Fitting an antibody to an acidic site on a DUF6527 family protein

The site on this DUF6527 family protein mixes acidic side chains with exposed hydrophobic ones, spread over strands and their neighboring loops. Such a surface poses a chemical problem: covering nonpolar groups is favorable, but stripping water from nearby carboxylates is costly. The binder was an antibody Fv, and each variant was built on the best design so far. All structures were computed, and every verdict on binding came from a prediction about the interface rather than a measurement.

Target sequence: MSLIRLVSRSWESLVAWFRGDFICVDAHGDEPPEKITRRRLIRMIDEGEPWAAVMMCPCGCGEVIELSLSPASKNRWKLAIEANRPTLHPSVWRNAGCRSHFWVRRGRVHWVS

Starting design: VH: QVQLQESGPGLVKPSETLSLTCTVSGFPLDNYFLHWVRQAPGKGLEWLGVIYLDGNTRYNTPFTSRLTISVDTSKNQFSLKLSSVTAADTAVYYCARGFVSFASHWGQGTLVTVSS VL: EIVLTQSPDFQSVTPKEKVTITCRASQSDNSFMHWYQQKPDQSPKLLIKHAAILSSGIPSRFSGSGSGTDFTLTINSLEAEDAATYYCQQYDSSPYTFGQGTKLEIK

Folding the sequences together gives this model.
């Protein structure tokens, strides 16, 4: 791993933090991750297979969102990661609670209203 | 090996406060979603509430005025208090640890009867 | 506010039969269905997570499928010890929502 690549990843994380963008962090197993924070999308990996994405709702309501990434689920989300910035497809649309509807693209939240 | 054990009085009088403790082992309390669920005799499961990893609580709507869930990490315990009970609160009470969307480990349950 | 409706409420079955239990959500959303088994006088036990993934230690005769609003739990050769009540469960926002249960008895 080159020093330039390490410094670039640190810079991208700093920029994401100031803008409130999400960064993607991996966690292993089917146990809850140690910490779920406002600006982290956690990719849950079990036996080398991504199965869930976990994030705090960006609206600030305090709820935790879990999305299926497993191909065994017909209603799965696709998660792409570039420079630690996640892109989710399709949009996240909550039918209860805060009823937020948003896209995550390169870590940035784009609200649908 | 993850284990959860409910404890508390089996009989509570109407209008009093039901108080239960869940003693846990095999996982750190501050690292999981911790739930209380109850089941009236012959009936289905009813979710009561949860305490999140950050210490925040969420309660099922009918219970928001009567229910308190708390945690004591030094004793590996979390607790339920339900005030102003009636016969309708007679149930088996379960504590559970979950992931965000499911409960993977359950206690054995404890029956609480509300009767004069 | 999602309502989960299971079908049937009750079924009397013989060993070795294939059994299918359905769960219908009142809304299609971005969450997923889980299944629990509860034997008499026991606590619930997680069978299936994320509609189709068997929980650790669950026999392969159990399987799940479905998406959107319609989900199924299948037992592909019922054993006597499978006599239990089965619950579907979904999470959307704060509350865990359970179906009303499906009781299986051995005949």
């Amino acid at each position: 791993m080159s020093l330039i690549r390490l410094v670039s990843r640190s810079w991208e994380s700093l920029v994401a933090w100031f803008r409130g963008d999400f960064i993607c962090v991996d966690a292993h197993g089917d146990e809850p991750p140690e910490k779920i924070t406002r600006r982290r999308l956690i990719r849950m990996i079990d036996e080398g297979e991504p199965w869930a994405a976990v994030m705090m709702c960006p609206c600030g309501c305090g709820e935790v969102i879990e999305l299926s990434l497993s191909p065994a689920s017909k209603n799965r989300w696709k998660l792409a990661i570039e420079a630690n910035r996640p892109t989710l497809h399709p949009s996240v649309w909550r039918n209860a609670g805060c009823r937020s509807h948003f896209w995550v693209r390169r870590g940035r939240v784009h609200w649908v209203s | 090996q993850v284990q959860l054990q409910e404890s508390g009085p089996g009989l509570v009088k109407p209008s009093e406060t039901l108080s239960l403790t869940c003693t846990v082992s095999g996982f750190p309390l501050d690292n999981y979603f911790l739930h209380w669920v109850r089941q009236a005799p012959g009936k289905g499961l009813e979710w009561l509430g949860v305490i999140y990893l950050d210490g925040n609580t969420r309660y099922n709507t009918p219970f928001t005025s009567r229910l308190t869930i708390s945690v004591d990490t030094s004793k590996n315990q979390f607790s339920l208090k339900l005030s102003s009970v009636t016969a309708a609160d007679t149930a088996v009470y379960y504590c559970a640890r979950g992931f965000v969307s499911f409960a993977s480990h359950w206690g054995q349950g404890t029956l609480v009867t509300v009767s004069s | 506010e999602i309502v989960l409706t299971q079908s049937p409420d009750f079924q009397s079955v013989t060993p070795k039969e294939k059994v299918t239990i359905t769960c219908r959500a009142s809304q299609s959303d971005n969450s997923f269905m889980h299944w629990y088994q509860q034997k008499p006088d026991q606590s619930p036990k997680l069978l299936i997570k994320h509609a189709a993934i068997l929980s650790s230690g669950i026999p392969s005769r159990f399987s799940g499928s479905g998406s959107g609003t319609d989900f199924t739990l299948t037992i592909n050769s019922l054993e006597a010890e499978d006599a239990a009540t089965y619950y579907c469960q979904q999470y959307d926002s704060s509350p865990y929502t359970f179906g009303q249960g499906t009781k299986l008895e051995i005949k």

The prefixes H: and L: mark the antibody's heavy and light chains, and residues without a prefix belong to the target. Numbering is sequential along each chain.

The first variant was L:His50Gln/L:Asp92Thr. The histidine, in CDR-L2, lay against Trp51 and hydrogen-bonded to Glu66 and Ser68, while the aspartate only grazed Asn95. Under these changes, predicted binding was worse, and the starting design was retained. The complex could not be modelled reliably, so loss of the histidine's interactions was only a plausible explanation.

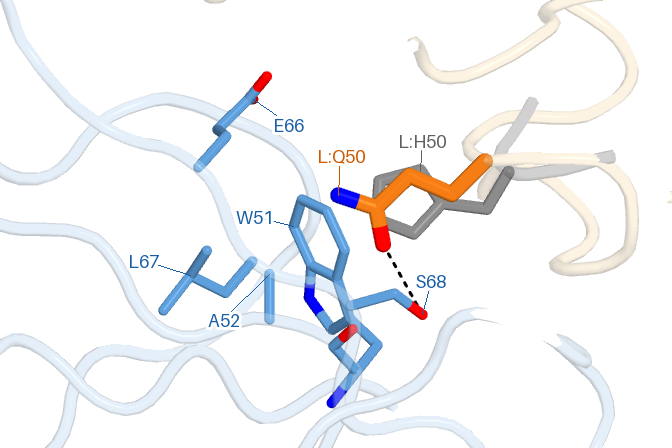
L:His50Gln is shown near Trp51, Glu66 and Ser68, with the old side chain gray, the new one orange and target residues blue. Only one of the repeated predictions is pictured each time, with dashes for its possible hydrogen bonds; the text goes by what most predictions agree on, which may be fewer bonds.

In H:Leu53Phe/L:Ser94Asn, the original CDR-H2 leucine rested on Ile36, and the CDR-L3 serine had no consistent partner. Predicted binding after the changes improved, and both were carried forward. The phenylalanine reached Val64 as well as Ile36, and neighboring H:Tyr52 settled against Glu63. The larger ring may have covered the hydrophobic patch more fully, although the asparagine, still without a partner, could have helped indirectly.

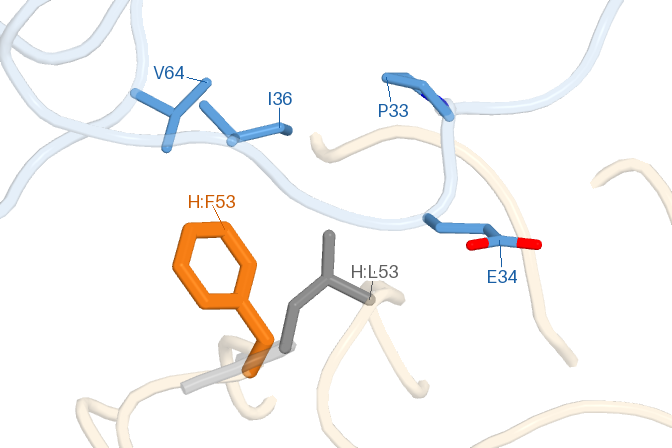
H:Leu53Phe is shown with target Ile36 and Val64.

H:Arg97Leu/H:Phe102Leu altered CDR-H3, where the arginine formed a salt bridge with Glu31 and the phenylalanine leaned on Trp51. In the modelled complex, this variant was affinity-reducing, and it was discarded. H:Leu102 still met Trp51, but H:Leu97 made no lasting contact, and H:Phe53 slipped off Val64. Depriving Glu31 of its countercharge was a likely cost, though the missing aromatic ring may also have mattered.

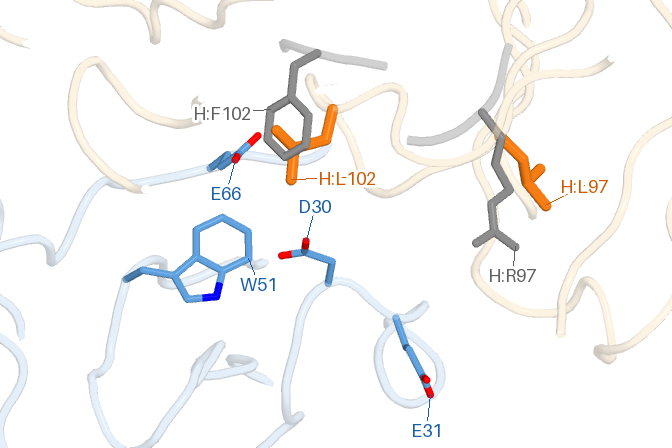
H:Arg97Leu/H:Phe102Leu is shown with target Glu31 and Trp51.

H:Asp54Asn/H:Asn56Ile replaced CDR-H2 residues that each brushed Gly62. For the binder carrying this pair, predicted association was favored over the best design so far, and both changes were kept. H:Asn54 hydrogen-bonded to the Gly62 backbone, and H:Ile56 lay against the same residue. Glycine leaves its backbone accessible, which probably suited both an amide donor and a nonpolar cover. Removing a negative charge near an acidic surface may also have helped.

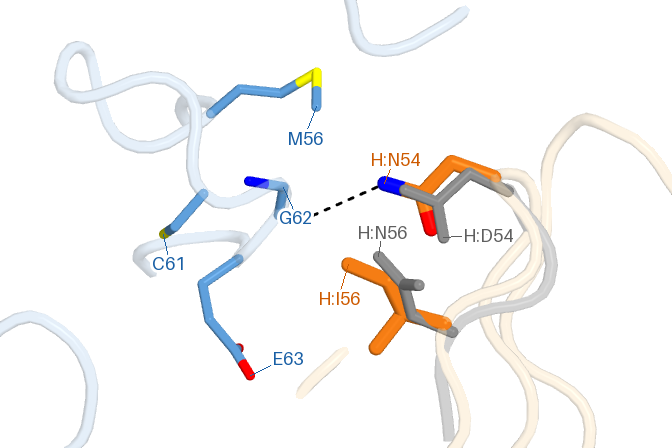
H:Asp54Asn/H:Asn56Ile is shown with target Cys61, Gly62 and Glu63.

Next came L:Lys49Phe/L:Ser56Phe. The framework lysine lay along Trp51 and formed a salt bridge with Asp30, which also accepted a hydrogen bond from the serine's backbone. Under these changes, computed binding was worse, and neither was kept. L:Phe49 preserved the Trp51 contact, but L:Phe56 only skimmed Asp30, and the hydrogen bond from L:Ser55 to that carboxylate vanished too. The rings apparently left Asp30 short of polar partners.

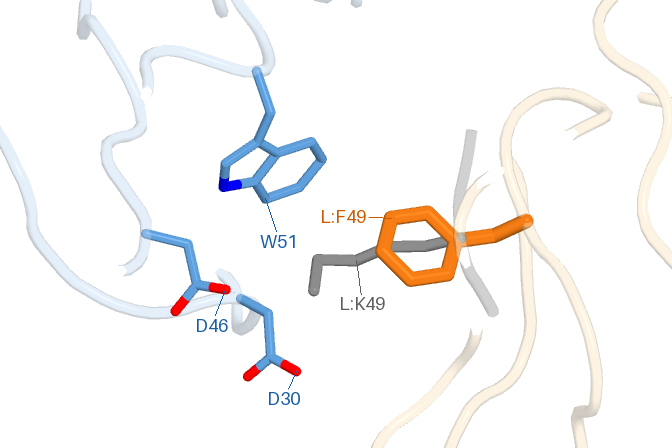
L:Lys49Phe is shown with target Asp30, Asp46 and Trp51.

H:Tyr32Gln/H:Ser101Phe replaced a CDR-H1 tyrosine resting on Glu31 and a CDR-H3 serine that hydrogen-bonded to Glu66 through both backbone and hydroxyl. Predicted binding after the changes was reduced, and the pair was dropped. The glutamine hardly reached Pro32, while the phenylalanine pressed against Glu66 without the serine's hydrogen bonds. Covering that charge with a nonpolar ring was probably unfavorable, though the tyrosine's loss could have contributed.

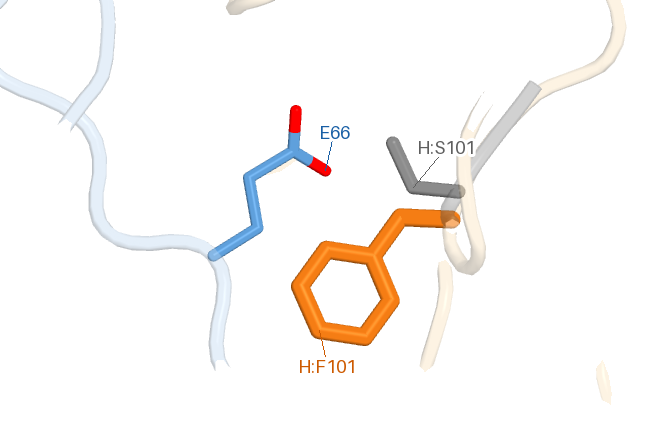
H:Ser101Phe is shown with target Glu66.

In H:Gly98Ala/L:Ser93Ala, the old residues made only glancing contacts, the glycine with Glu31 and the serine with Asn95 and Ala96. The variant was predicted to be affinity-neutral and was not adopted. L:Ala93 nestled against Ala96, H:Ala98 had no stable partner, and some light-chain contacts with Asp30 and Trp51 disappeared. Small gains and losses may have cancelled.

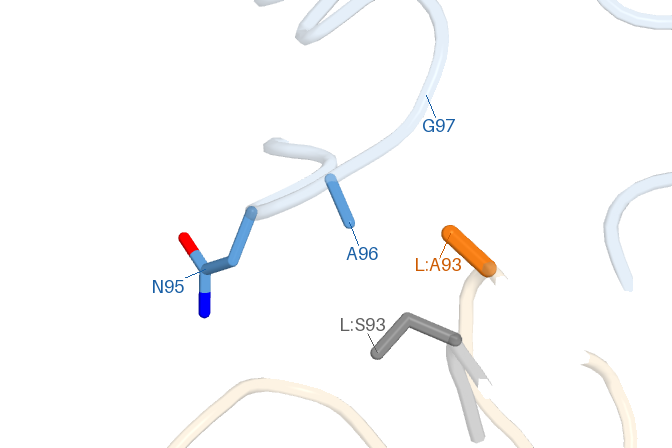
L:Ser93Ala is shown with target Asn95 and Ala96.

H:Asn31Gln/H:His105Tyr followed. The CDR-H1 asparagine touched Lys35 and hydrogen-bonded to its backbone, while the CDR-H3 histidine just reached Glu31. For this binder, modelled association was on par with the best design so far, which stayed in place. The glutamine touched Lys35 without the hydrogen bond, and the tyrosine remained as peripheral as the histidine, suggesting some tolerance at both positions.

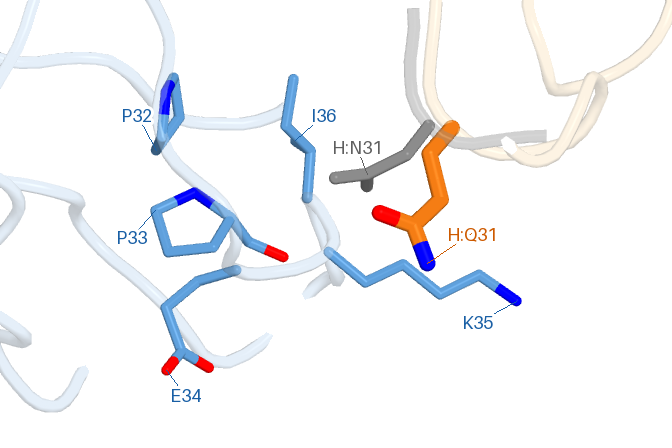
H:Asn31Gln is shown with target Glu34 and Lys35.

H:Phe33Met/L:Lys49Asn exchanged the CDR-H1 ring covering Ile36 and Val64, along with the lysine spanning Asp30 and Trp51. Under these changes, predicted binding was far worse, and they were rejected. The methionine retained only Val64, while the asparagine made no salt bridge and scarcely met Trp51. H:Tyr52 also lost its hydrogen bond to Glu63. Weakening separate parts of the interface at once may explain the size of the drop.

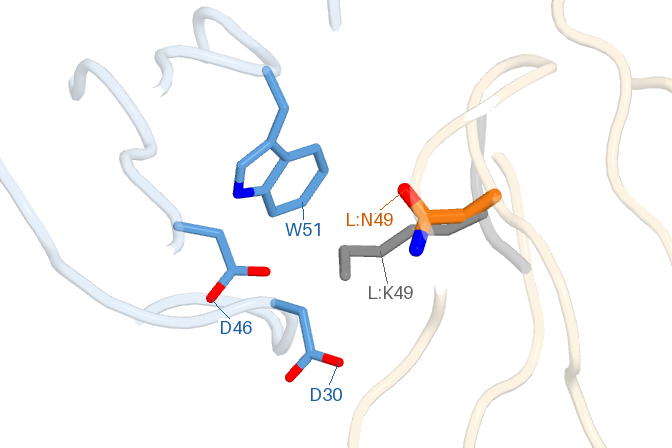
L:Lys49Asn is shown with target Asp30, Asp46 and Trp51.

In H:Tyr52Lys/L:Phe32Val, the original tyrosine lay against Glu63 and hydrogen-bonded to it, and the CDR-L1 phenylalanine covered Glu66. Computed binding after the changes was greatly reduced, so neither was retained. The lysine formed a salt bridge with Glu63, but the valine lost touch with the target and H:Phe33 left Ile36. A flexible ion pair seemingly could not repay the lost packing.

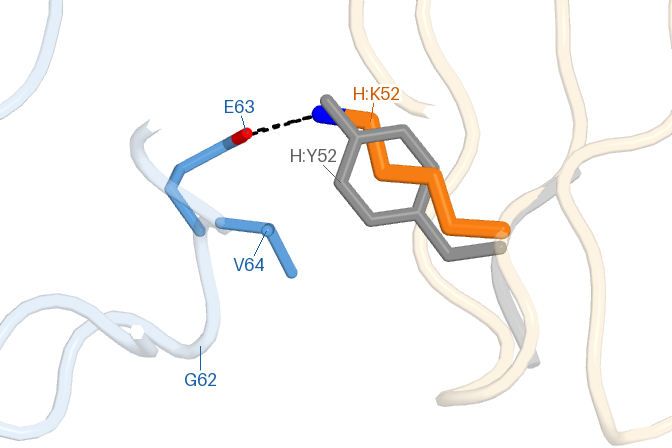
H:Tyr52Lys is shown with target Gly62, Glu63 and Val64.

H:Val100Tyr/H:Ser101Tyr changed the middle of CDR-H3, where the valine contacted Val64 and Glu66 and the serine donated hydrogen bonds to Glu66. In the modelled complex, the variant was strongly affinity-reducing, and it was set aside. H:Tyr100 kept only Val64. H:Tyr101 stretched along Val64, Ile65 and Glu66 and bonded to the Val64 backbone, but no longer to Glu66. As with phenylalanine at this position, extra surface appeared to be a poor trade for satisfying the carboxylate.

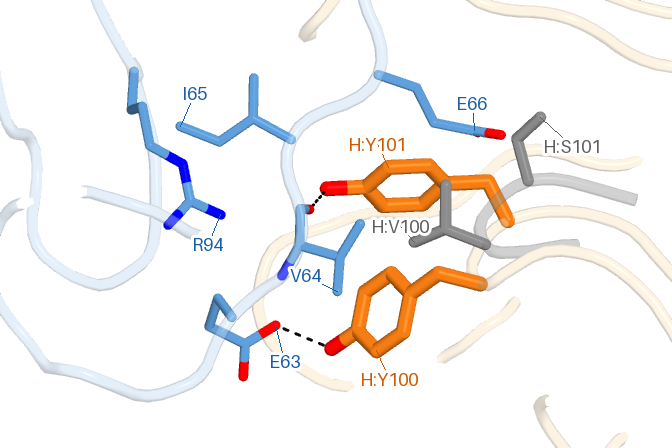
H:Val100Tyr/H:Ser101Tyr is shown with target Val64, Ile65 and Glu66.

H:Ser104Thr/L:Ser55Ala replaced serines that hydrogen-bonded to Glu31 and Asp30, respectively. Predicted association was level with that of the best design so far, and the pair was not carried forward. The threonine preserved the Glu31 bond and added packing. The alanine could not replace the hydroxyl's bond to Asp30, but L:Ser56 supplied a new one, which may have compensated.

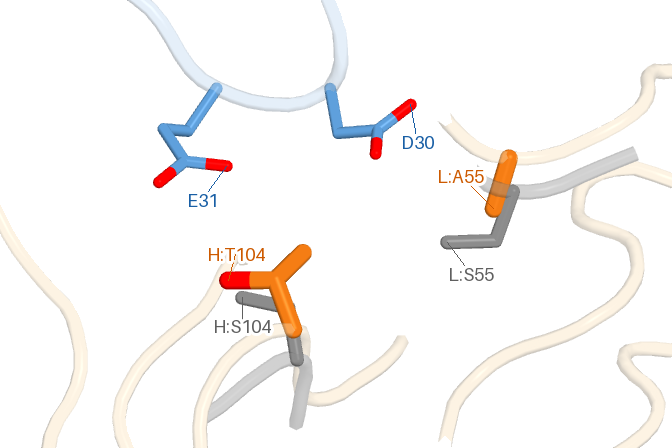
H:Ser104Thr/L:Ser55Ala is shown with target Asp30 and Glu31.

In H:Pro28Ser/L:Phe32Leu, the CDR-H1 proline had no regular target contact, and the phenylalanine lay over Glu66. Under these changes, predicted binding was better, and both were adopted. Unlike the shorter valine, leucine still reached Glu66, suggesting that reach mattered more here than aromaticity. The serine did not engage the target, but the H:Phe99 backbone gained a hydrogen bond to Glu31. Either change might have let the loops settle differently, and the contacts did not reveal which.

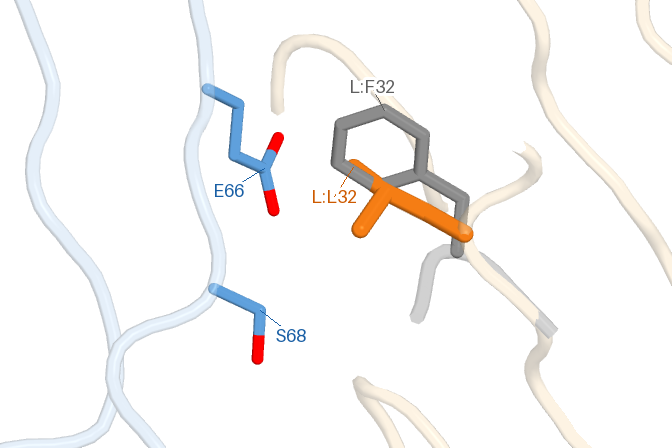
L:Phe32Leu is shown with target Glu66 and Ser68.

H:Asn31Asp/H:Arg58His involved an asparagine that now bonded to the Glu34 backbone while touching Lys35, and a CDR-H2 arginine salt-bridged to Glu63. Predicted binding after the changes was essentially unchanged, and they were not kept. The aspartate only brushed Lys35, while the histidine hydrogen-bonded to Glu63. That glutamate may have been adequately served by a donor without a full charge.

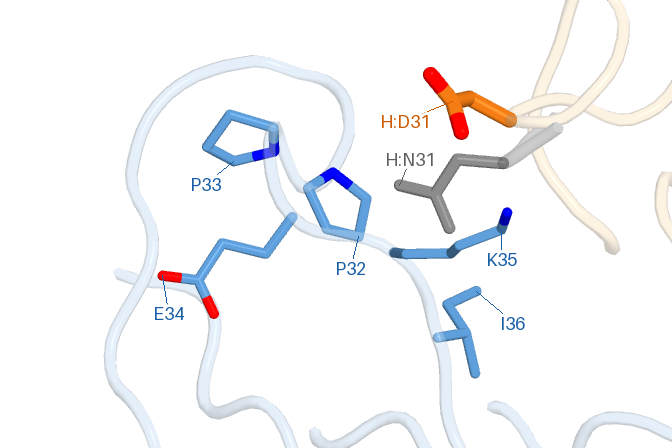
H:Asn31Asp is shown with target Glu34 and Lys35.

H:Ser104Trp/L:Asn30Gln replaced the serine bonded to Glu31 and a CDR-L1 asparagine that grazed Asn95. In the computed complex, the variant was affinity-neutral, leaving the best design so far in place. The tryptophan lay across Glu31 and Pro32, and the glutamine lightly touched Asn75 and Trp77. The new packing perhaps offset the loss of hydrogen bonds to Glu31 from the serine and the H:Phe99 backbone.

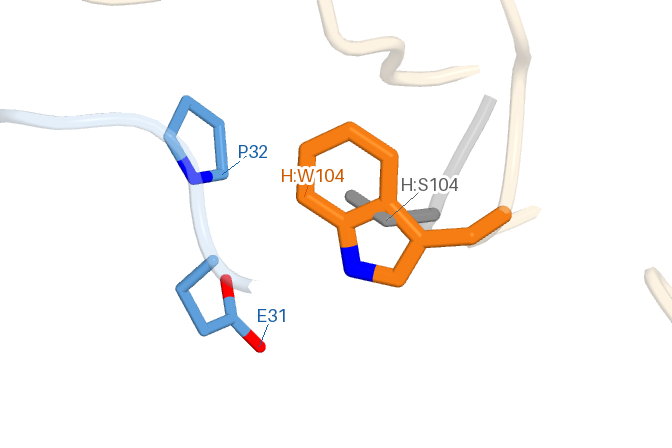
H:Ser104Trp is shown with target Glu31 and Pro32.

The best design overall combined H:Leu53Phe/L:Ser94Asn, H:Asp54Asn/H:Asn56Ile and H:Pro28Ser/L:Phe32Leu. It was predicted to bind far better than the start, and its interface was modelled with moderate confidence.

Final design: VH: QVQLQESGPGLVKPSETLSLTCTVSGFSLDNYFLHWVRQAPGKGLEWLGVIYFNGITRYNTPFTSRLTISVDTSKNQFSLKLSSVTAADTAVYYCARGFVSFASHWGQGTLVTVSS VL: EIVLTQSPDFQSVTPKEKVTITCRASQSDNSLMHWYQQKPDQSPKLLIKHAAILSSGIPSRFSGSGSGTDFTLTINSLEAEDAATYYCQQYDSNPYTFGQGTKLEIK

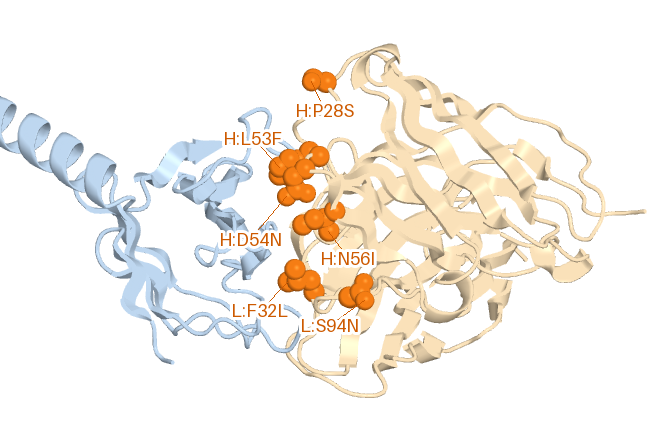
The final complex is shown with the target pale blue, the binder pale orange and side chains that differ from the start as orange spheres.

Because changes came in pairs, preferences at single positions remain inferences. The predictions favored a charged or hydrogen-bonding partner for each central carboxylate: L:Lys49 for Asp30, H:Arg97 for Glu31, H:Tyr52 with arginine or histidine at H:58 for Glu63, and L:His50 with the small H:Ser101 for Glu66. They also favored nonpolar cover over Ile36 and Val64, supplied by H:Phe33, H:Phe53 and the compact H:Val100. H:Phe102 lay against Trp51, and H:Phe99, though never varied, spanned the middle of the site.

Beside Gly62, the preferred combination was a neutral amide at H:54 and a hydrophobic side chain at H:56, while L:32 did best with a leucine, long enough to reach Glu66. Positions H:31, H:104 and H:105 appeared tolerant. The predictions argued against removing the positive charges facing Asp30 and Glu31, shortening side chains until their packing was lost, and substituting bulky rings for the hydrogen bonds to Glu66.